# Reading a minibinder interface on a ProQ/FinO family protein

An arginine projects from a helix of the target, a ProQ/FinO family protein from Enterobacterales, and meets a row of acidic side chains on a 79-residue minibinder. The site around it mixes other charged residues with small nonpolar patches.

Target sequence: MQKLSKHWPGLFAGGQLRPLAIGVREQLFADVMQRALPLPRKEIRRCLKTLTQTETYLSSLTAGVACYNADGSVESLIPPEREAAAGLKLARVQTDKRKKQAAKAASVTENKELSHVNPETCRAGGDDGHRHVVRHGKCSR

Starting binder sequence: SNGFLSFGEMMRKLRVLLRRRLPPSHHRLAMRVAARKTRRALAAGELPVEESVYQIADDVEAEVERRVRRAARRAGIHQ

This is the structural model for those sequences.
């Protein structure tokens, strides 16, 4: 994230990634080679994947909006097909976000139930690792 | 429409990208992986657009690297 904005500030506006030209990844690879930048291809691939899968970025891919080369120049206007693809991905991201939040909520509930039972990680020094239910009265724990 | 690619067009674009990204010794494996991932992506409802080609290329490159690394470990080669 910071590494991309440091070397290619033209891709960002106000800290937000601008809509990218489709071939921008290859432009970054070529620029890294030409300028001998200390950025492995895997790192560029990972950063771009993370940034381009955000709701904010996907929402910005609207037909007729400019998309940008690595040097900050406009490459072209986003066609309707790219907007449609972005819309499908945005819907999947939003659905996955809801499923992840539901799973996190369920996991919190399950952890409360499982806090009475510490399996393999309950080491000898952790015979205490599972305190009994903290109630004022005694409990069978 | 003009923005939608045929399967053959996607495979030709993937060949160009993967030949740039991977050494020649991996190209046959890469194209087999690419064909499989492209068919699966289309079956899963991904639109056949150029951005999808680049995303598939990333996934292919990553899987080929994993397979090569696994094969090297089995052969006792440390790379």
């Amino acid at each position: 994230m910071q590494k991309l904005s440091k070397h290619w500030p033209g891709l960002f506006a106000g800290g937000q990634l601008r809509p990218l030209a489709i071939g921008v990844r290859e432009q970054l690879f070529a620029d890294v080679m030409q300028r001998a930048l200390p950025l492995p291809r895997k790192e560029i691939r990972r950063c771009l994947k993370t940034l381009t899968q955000t709701e904010t970025y996907l929402s910005s891919l609207t037909a007729g909006v400019a998309c940008y080369n690595a040097d900050g120049s406009v490459e072209s206007l986003i066609p309707p097909e790219r907007e449609a693809a972005a819309g499908l991905k945005l819907a999947r991201v939003q659905t996955d976000k809801r499923k992840k939040q539901a799973a996190k909520a369920a996991s919190v509930t399950e952890n409360k139930e499982l806090s009475h039972v510490n399996p393999e990680t309950c080491r000898a020094g952790g015979d205490d690792g599972h305190r009994h239910v903290v109630r004022h009265g005694k409990c069978s724990r | 429409s003009n923005g939608f690619l045929s399967f053959g067009e996607m495979m030709r674009k993937l060949r160009v990208l993967l030949r740039r990204r991977l050494p020649p010794s991996h190209h046959r494996l890469a194209m087999r992986v690419a064909a499989r991932k492209t068919r699966r992506a289309l079956a899963a409802g991904e639109l056949p657009v150029e951005e999808s080609v680049y995303q598939i290329a990333d996934d292919v490159e990553a899987e080929v690297e994993r397979r090569v690394r696994r094969a090297a470990r089995r052969a006792g080669i440390h790379q």

That arginine is the target's Arg45, and the acidic row is Asp58, Glu61 and Glu65 on the binder's helix 3. Every structure and outcome here reflects a computed view of the interface, and none comes from an experiment. Each variant is built on and compared with the template, meaning the best design so far.

## 1. p.Leu47Ile

Does p.Leu47Ile compromise recognition of the target? Yes, predicted recognition is poorer. Leu47, in a binder loop, rests against the target's Ala84, Ala85 and Leu88, whereas the isoleucine variant cannot be placed reliably. Isoleucine is similarly hydrophobic but branches closer to the backbone, so this patch probably selects for shape too. The template stays.

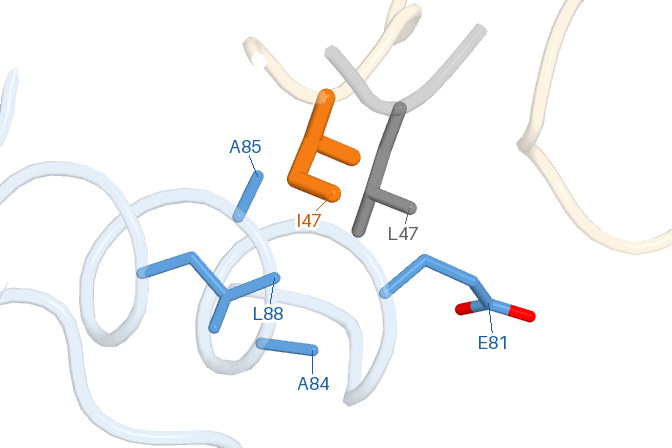
The p.Leu47Ile site beside target Glu81, Ala84, Ala85 and Leu88, with the old side chain gray, the new one orange and target residues blue. In every panel, a dashed line is a polar contact in that particular model; the text goes by what most predictions agree on, which may be fewer bonds.

## 2. p.Glu46Pro

How would p.Glu46Pro change the binder's engagement with the target? It greatly weakens modelled engagement. The binder's loop residue Glu46 only grazes target Arg92, yet with proline no dependable binding arrangement emerges. So faint a contact hardly explains the loss; proline may restrict the backbone that positions neighbouring Leu47. The mutation is dropped.

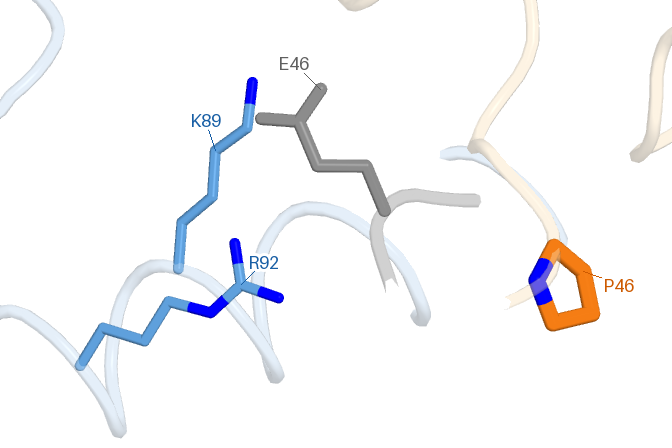
The p.Glu46Pro variant laid onto the template's pose, with target Lys89 and Arg92.

## 3. p.Tyr54Phe

Does p.Tyr54Phe affect how the binder binds? It seems to: predicted binding weakens sharply. Tyr54 on binder helix 3 lies against the target's loop residues Ile22 and Gly23, and with phenylalanine the placement becomes uncertain. Only the hydroxyl is removed, which suggests that the polar tip matters, although no hydrogen bond is seen to account for it. Tyr54 stays.

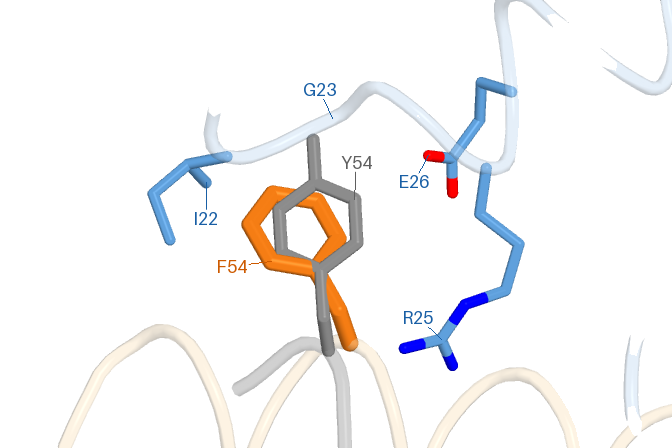
The p.Tyr54Phe site with target Ile22, Gly23, Arg25 and Glu26.

## 4. p.Asn2Ser/p.Ala62Ser

What would you expect p.Asn2Ser/p.Ala62Ser to do to binding strength, if anything? The prediction is a large gain. In the binder's N-terminal loop, Asn2 brushes target Glu81, while Ser2 has no lasting partner. On helix 3, Ala62 makes no consistent contact, while Ser62 just reaches target Arg45. Binder Arg21 also gains a backbone hydrogen bond with target Arg41.

A small hydroxyl-bearing residue plausibly suits the neighbourhood of an arginine, but the gain cannot be assigned to either mutation alone. Both enter the template.

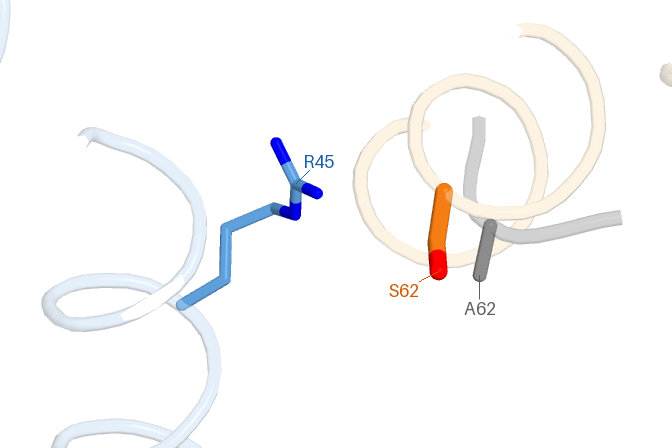
The p.Ala62Ser site with target Arg45.

## 5. p.Gly3Ser/p.Tyr54Leu

Is recognition compromised by p.Gly3Ser/p.Tyr54Leu? Yes, severely, according to the prediction. In the template, the binder's loop residue Gly3 skims target Glu81, and Tyr54 covers target Ile22, Gly23 and Arg25. The variant finds no convincing position. Leucine, like phenylalanine, lacks tyrosine's hydroxyl, and it gives up the ring too, though losing a flexible glycine may also contribute. Neither mutation is kept.

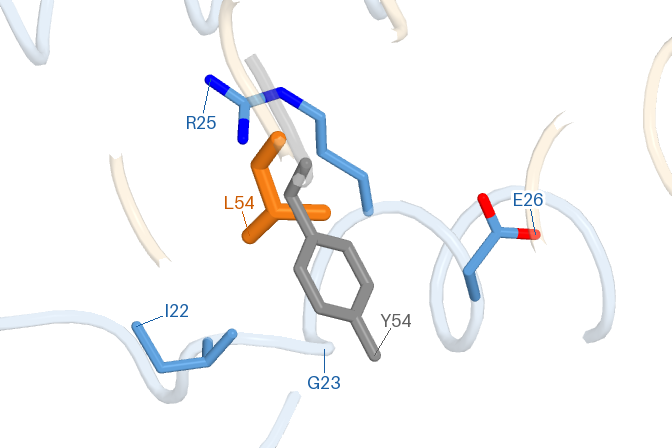
The p.Tyr54Leu site with target Ile22, Gly23, Arg25 and Glu26.

## 6. p.Leu47Phe/p.Asp58Phe

How does p.Leu47Phe/p.Asp58Phe alter engagement? Computed engagement becomes much weaker. Binder Leu47 normally occupies the target's Ala84, Ala85 and Leu88 patch, while Asp58 on helix 3 sits against target Arg25 and Arg45 and forms a salt bridge with Arg25. The variant's contacts are too uncertain to read. One ring may crowd the patch and the other removes a complementary charge, but their effects are not separated. The template is unchanged.

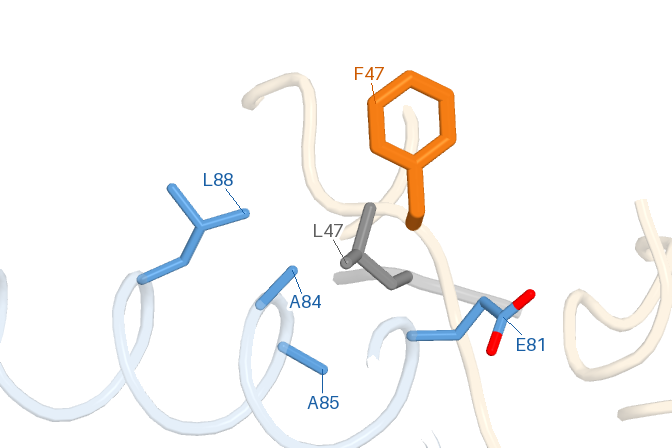
The p.Leu47Phe site with target Glu81, Ala84, Ala85 and Leu88.

## 7. p.Gln55Val

Does p.Gln55Val make a difference to binding? Apparently so: predicted binding falls steeply. Gln55 on binder helix 3 hydrogen-bonds to target Lys89, and the valine variant has no trustworthy fit. Valine's side chain cannot accept that bond and is less favorable in a helix, and either could explain the result. Gln55 remains.

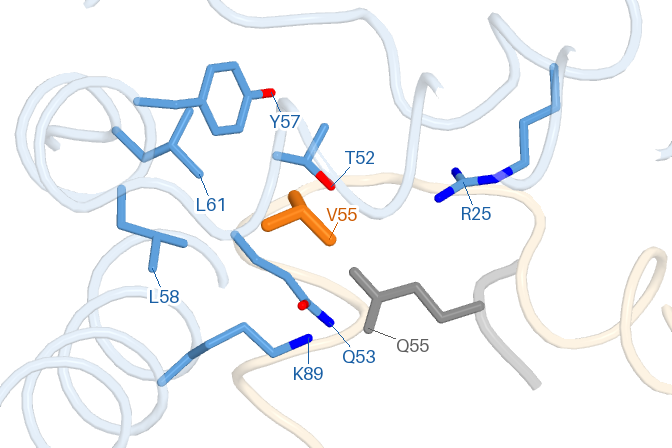
The p.Gln55Val variant laid onto the template's pose, with target residues including Tyr57, Leu61 and Lys89.

## 8. p.Glu50Leu/p.Glu51Leu

What is p.Glu50Leu/p.Glu51Leu likely to do to binding strength? It is expected to weaken it greatly. Both positions lie on binder helix 3. Leu50 keeps the contact that Glu50 makes with target Ile22, but Leu51 trades a salt bridge with target Arg82 for glancing contacts with Ile22 and Arg82. The lost charge pair is the likelier cause, though it is not tested alone. The pair is discarded.

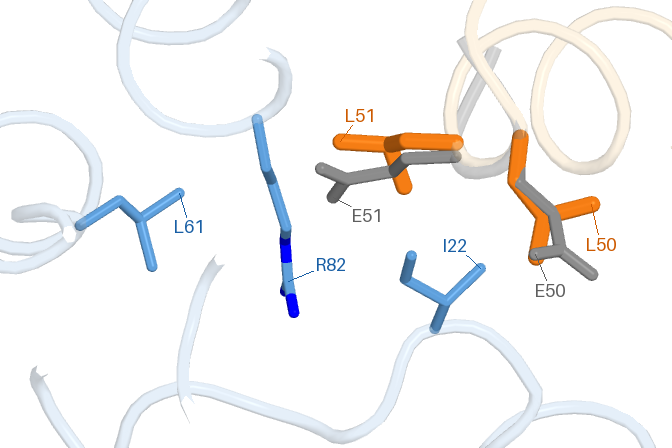
The p.Glu50Leu/p.Glu51Leu sites with target Ile22, Leu61 and Arg82.

## 9. p.Leu17Phe/p.Glu51Asp

Does p.Leu17Phe/p.Glu51Asp impair recognition? Yes, modelled recognition suffers badly. Leu17 on binder helix 1 leans on target Glu26, and binder Glu51 pairs with target Arg82; neither replacement holds a contact. The binder shifts, and its Arg21 loses the backbone hydrogen bond with target Arg41. Aspartate keeps the charge but may be too short, while phenylalanine may be too bulky. Neither is carried forward.

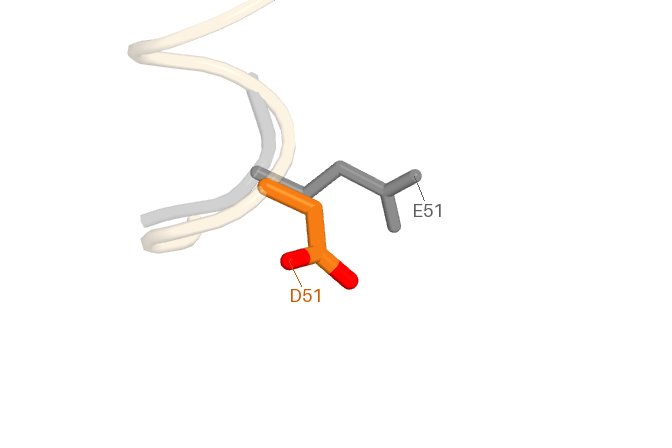
The p.Glu51Asp site with the old binder laid onto the new pose and no target residue near enough to draw.

## 10. p.Glu50Gly

How would p.Glu50Gly change engagement? It strengthens predicted engagement. Binder Glu50 lies against target Ile22, which Gly50 scarcely reaches, but the binder's Glu51 now settles against Ile22. Removing a side chain may let its neighbour approach, and it spares a nonpolar surface one nearby charge.

Elsewhere, binder Arg21 loses its backbone hydrogen bond with target Arg41 and comes close to the positive charges of Arg25 and Arg41, so the contacts only partly explain the gain. This variant becomes the template.

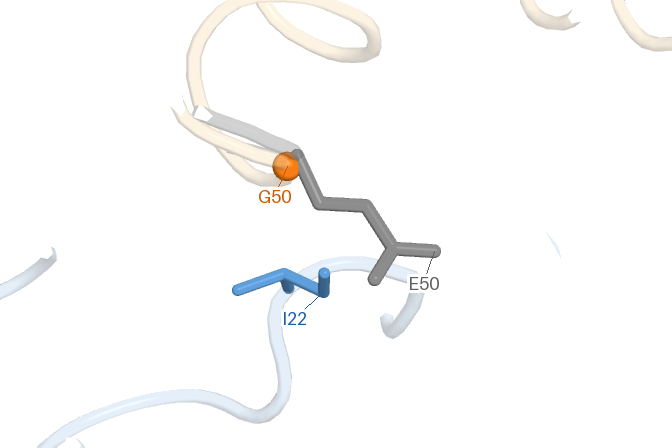
The p.Glu50Gly site with target Ile22.

## 11. p.Asp58Pro/p.Glu61His

Is binding affected by p.Asp58Pro/p.Glu61His? It seems so: computed binding is far weaker. On binder helix 3, Asp58 forms a salt bridge with target Arg25, and Glu61 does so with target Arg41 and Arg45. Neither new residue keeps hold of the target, and the binder sits in a different arrangement. Lost negative charge is a plausible cause, as is a proline disturbing the helix. The template stands.

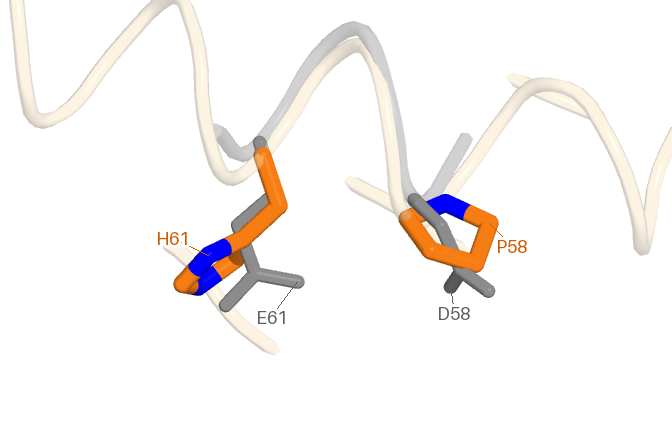
The p.Asp58Pro/p.Glu61His sites with the old binder laid onto the new pose and no target residue near enough to draw.

## 12. p.Arg21Tyr

What, if anything, should p.Arg21Tyr do to binding strength? The prediction is a large loss. Arg21 on binder helix 1 forms a salt bridge with target Glu26 and touches Phe29, despite lying near the target's Arg25 and Arg41. Tyr21 avoids that repulsion, hydrogen-bonds to Glu26 and contacts Phe29 and Arg41, while binder Arg20 takes over the salt bridge.

Locally this looks like a fair exchange. However, binder Ser62 loses the hydrogen bond it makes to target Arg45 in the current template, so the ring may unsettle helix 3's fit. That is at best a partial explanation. Arg21 is retained.

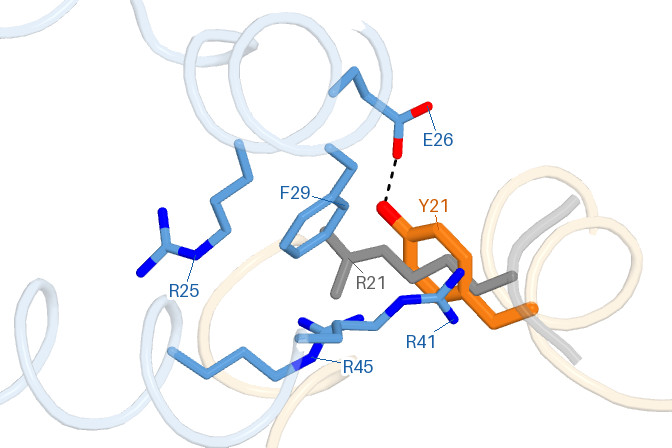
The p.Arg21Tyr site with target Arg25, Glu26, Phe29, Arg41 and Arg45.

## 13. p.Glu51Leu/p.Ser62Ala

Does p.Glu51Leu/p.Ser62Ala compromise recognition? Yes, predicted recognition is much worse. Binder Glu51 contacts target Ile22 and pairs with Arg82, and binder Ser62 hydrogen-bonds to target Arg45. With both made nonpolar, the docking is unreliable. This agrees with variants 4 and 8 in suggesting that these polar groups matter, without showing the share of each. Both mutations are set aside.

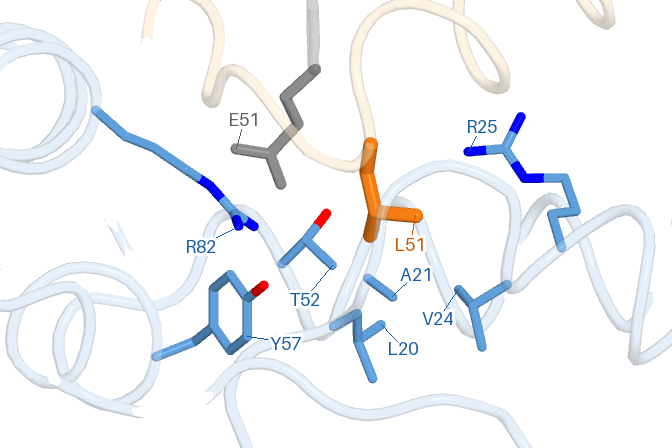
The p.Glu51Leu site with target residues including Val24, Arg25, Tyr57 and Arg82.

## 14. p.Leu17Tyr

How does engagement respond to p.Leu17Tyr? It is predicted to weaken markedly. Binder Leu17 fits against target Glu26, whereas tyrosine leaves the complex poorly defined. Together with the phenylalanine in variant 9, this suggests that an aromatic ring is too large for this spot on helix 1. Leu17 stays.

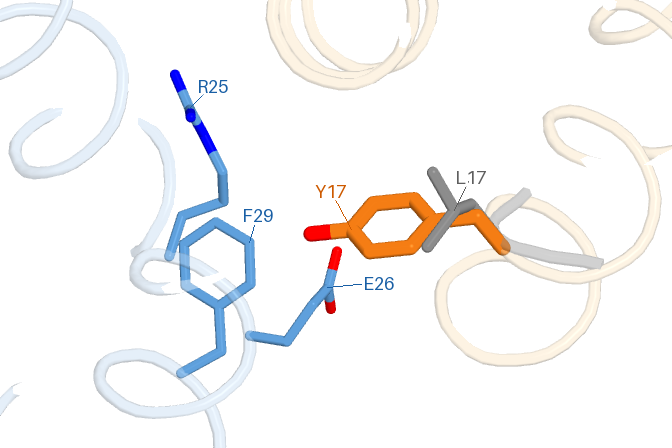
The p.Leu17Tyr variant laid onto the template's pose, with target Arg25, Glu26 and Phe29.

## 15. p.Glu65Trp

Does p.Glu65Trp influence binding? It appears to: modelled binding drops a long way. Glu65 on binder helix 3 forms a salt bridge with target Arg45, and the tryptophan variant cannot be positioned with any assurance. Tryptophan can stack against arginine, but here a bulky neutral ring seems a poor substitute for a carboxylate. The mutation is not adopted.

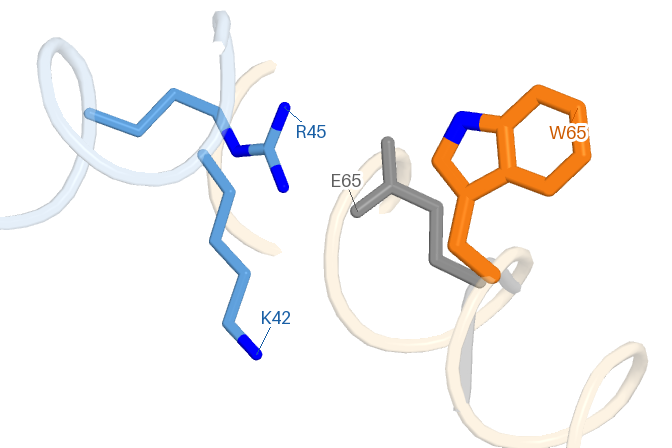
The p.Glu65Trp variant laid onto the template's pose, with target Lys42 and Arg45.

## 16. p.Ile77Leu

What would you expect of p.Ile77Leu for binding strength? Probably nothing, as predicted binding is about the same. Position 77 lies in the binder's C-terminal loop, where neither residue makes lasting contact with the target. That likely explains why exchanging these isomers is neutral here but costly at position 47. The template keeps Ile77.

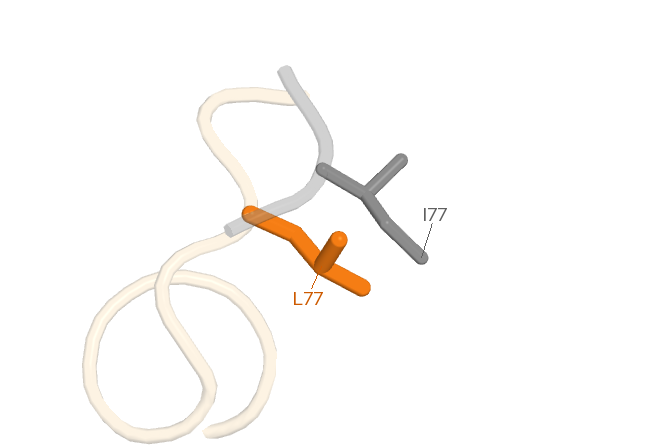
The p.Ile77Leu site, with no target residue near enough to draw.

## What this target wants from a binder

The best design overall is variant 10, which carries p.Asn2Ser/p.Glu50Gly/p.Ala62Ser. Its interface is modelled with confidence, and it is predicted to bind far better than the starting design.

Final binder sequence: SSGFLSFGEMMRKLRVLLRRRLPPSHHRLAMRVAARKTRRALAAGELPVGESVYQIADDVESEVERRVRRAARRAGIHQ

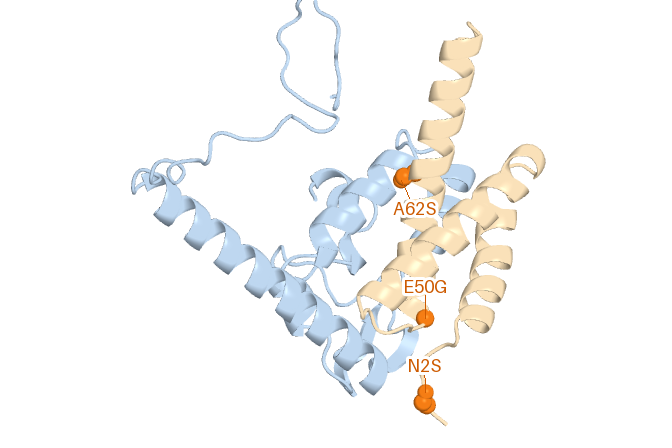
The whole final complex, with the target pale blue, the binder pale orange and the side chains that differ from the start as orange spheres.

The predictions favor an acidic, polar face on binder helix 3. Asp58, Glu61 and Glu65 meet the target's cluster of Arg25, Arg41 and Arg45, and Ser62 adds a small hydrogen-bonding group beside Arg45. Binder Glu51 reaches target Arg82, and the amide of Gln55 meets target Lys89. Binder Asp59 pairs with target Lys49 but is never varied, and positions 51, 58, 61 and 62 change only in paired mutations, so their individual roles are inferred.

Around this face, the predictions favor particular shapes on the binder: tyrosine at 54 over the target's Ile22 and Gly23, leucine at 47 on its Ala84, Ala85 and Leu88 patch, and leucine at 17 with arginine at 21 beside its Glu26. At binder position 50, glycine is preferred to glutamate.

They argue against replacing the charged or hydrogen-bonding partners of the target's arginines and lysines with hydrophobic residues. They also disfavor aromatic rings at binder positions 17 and 21, proline in or beside the interface, and even the conservative exchanges tried at 47 and 54.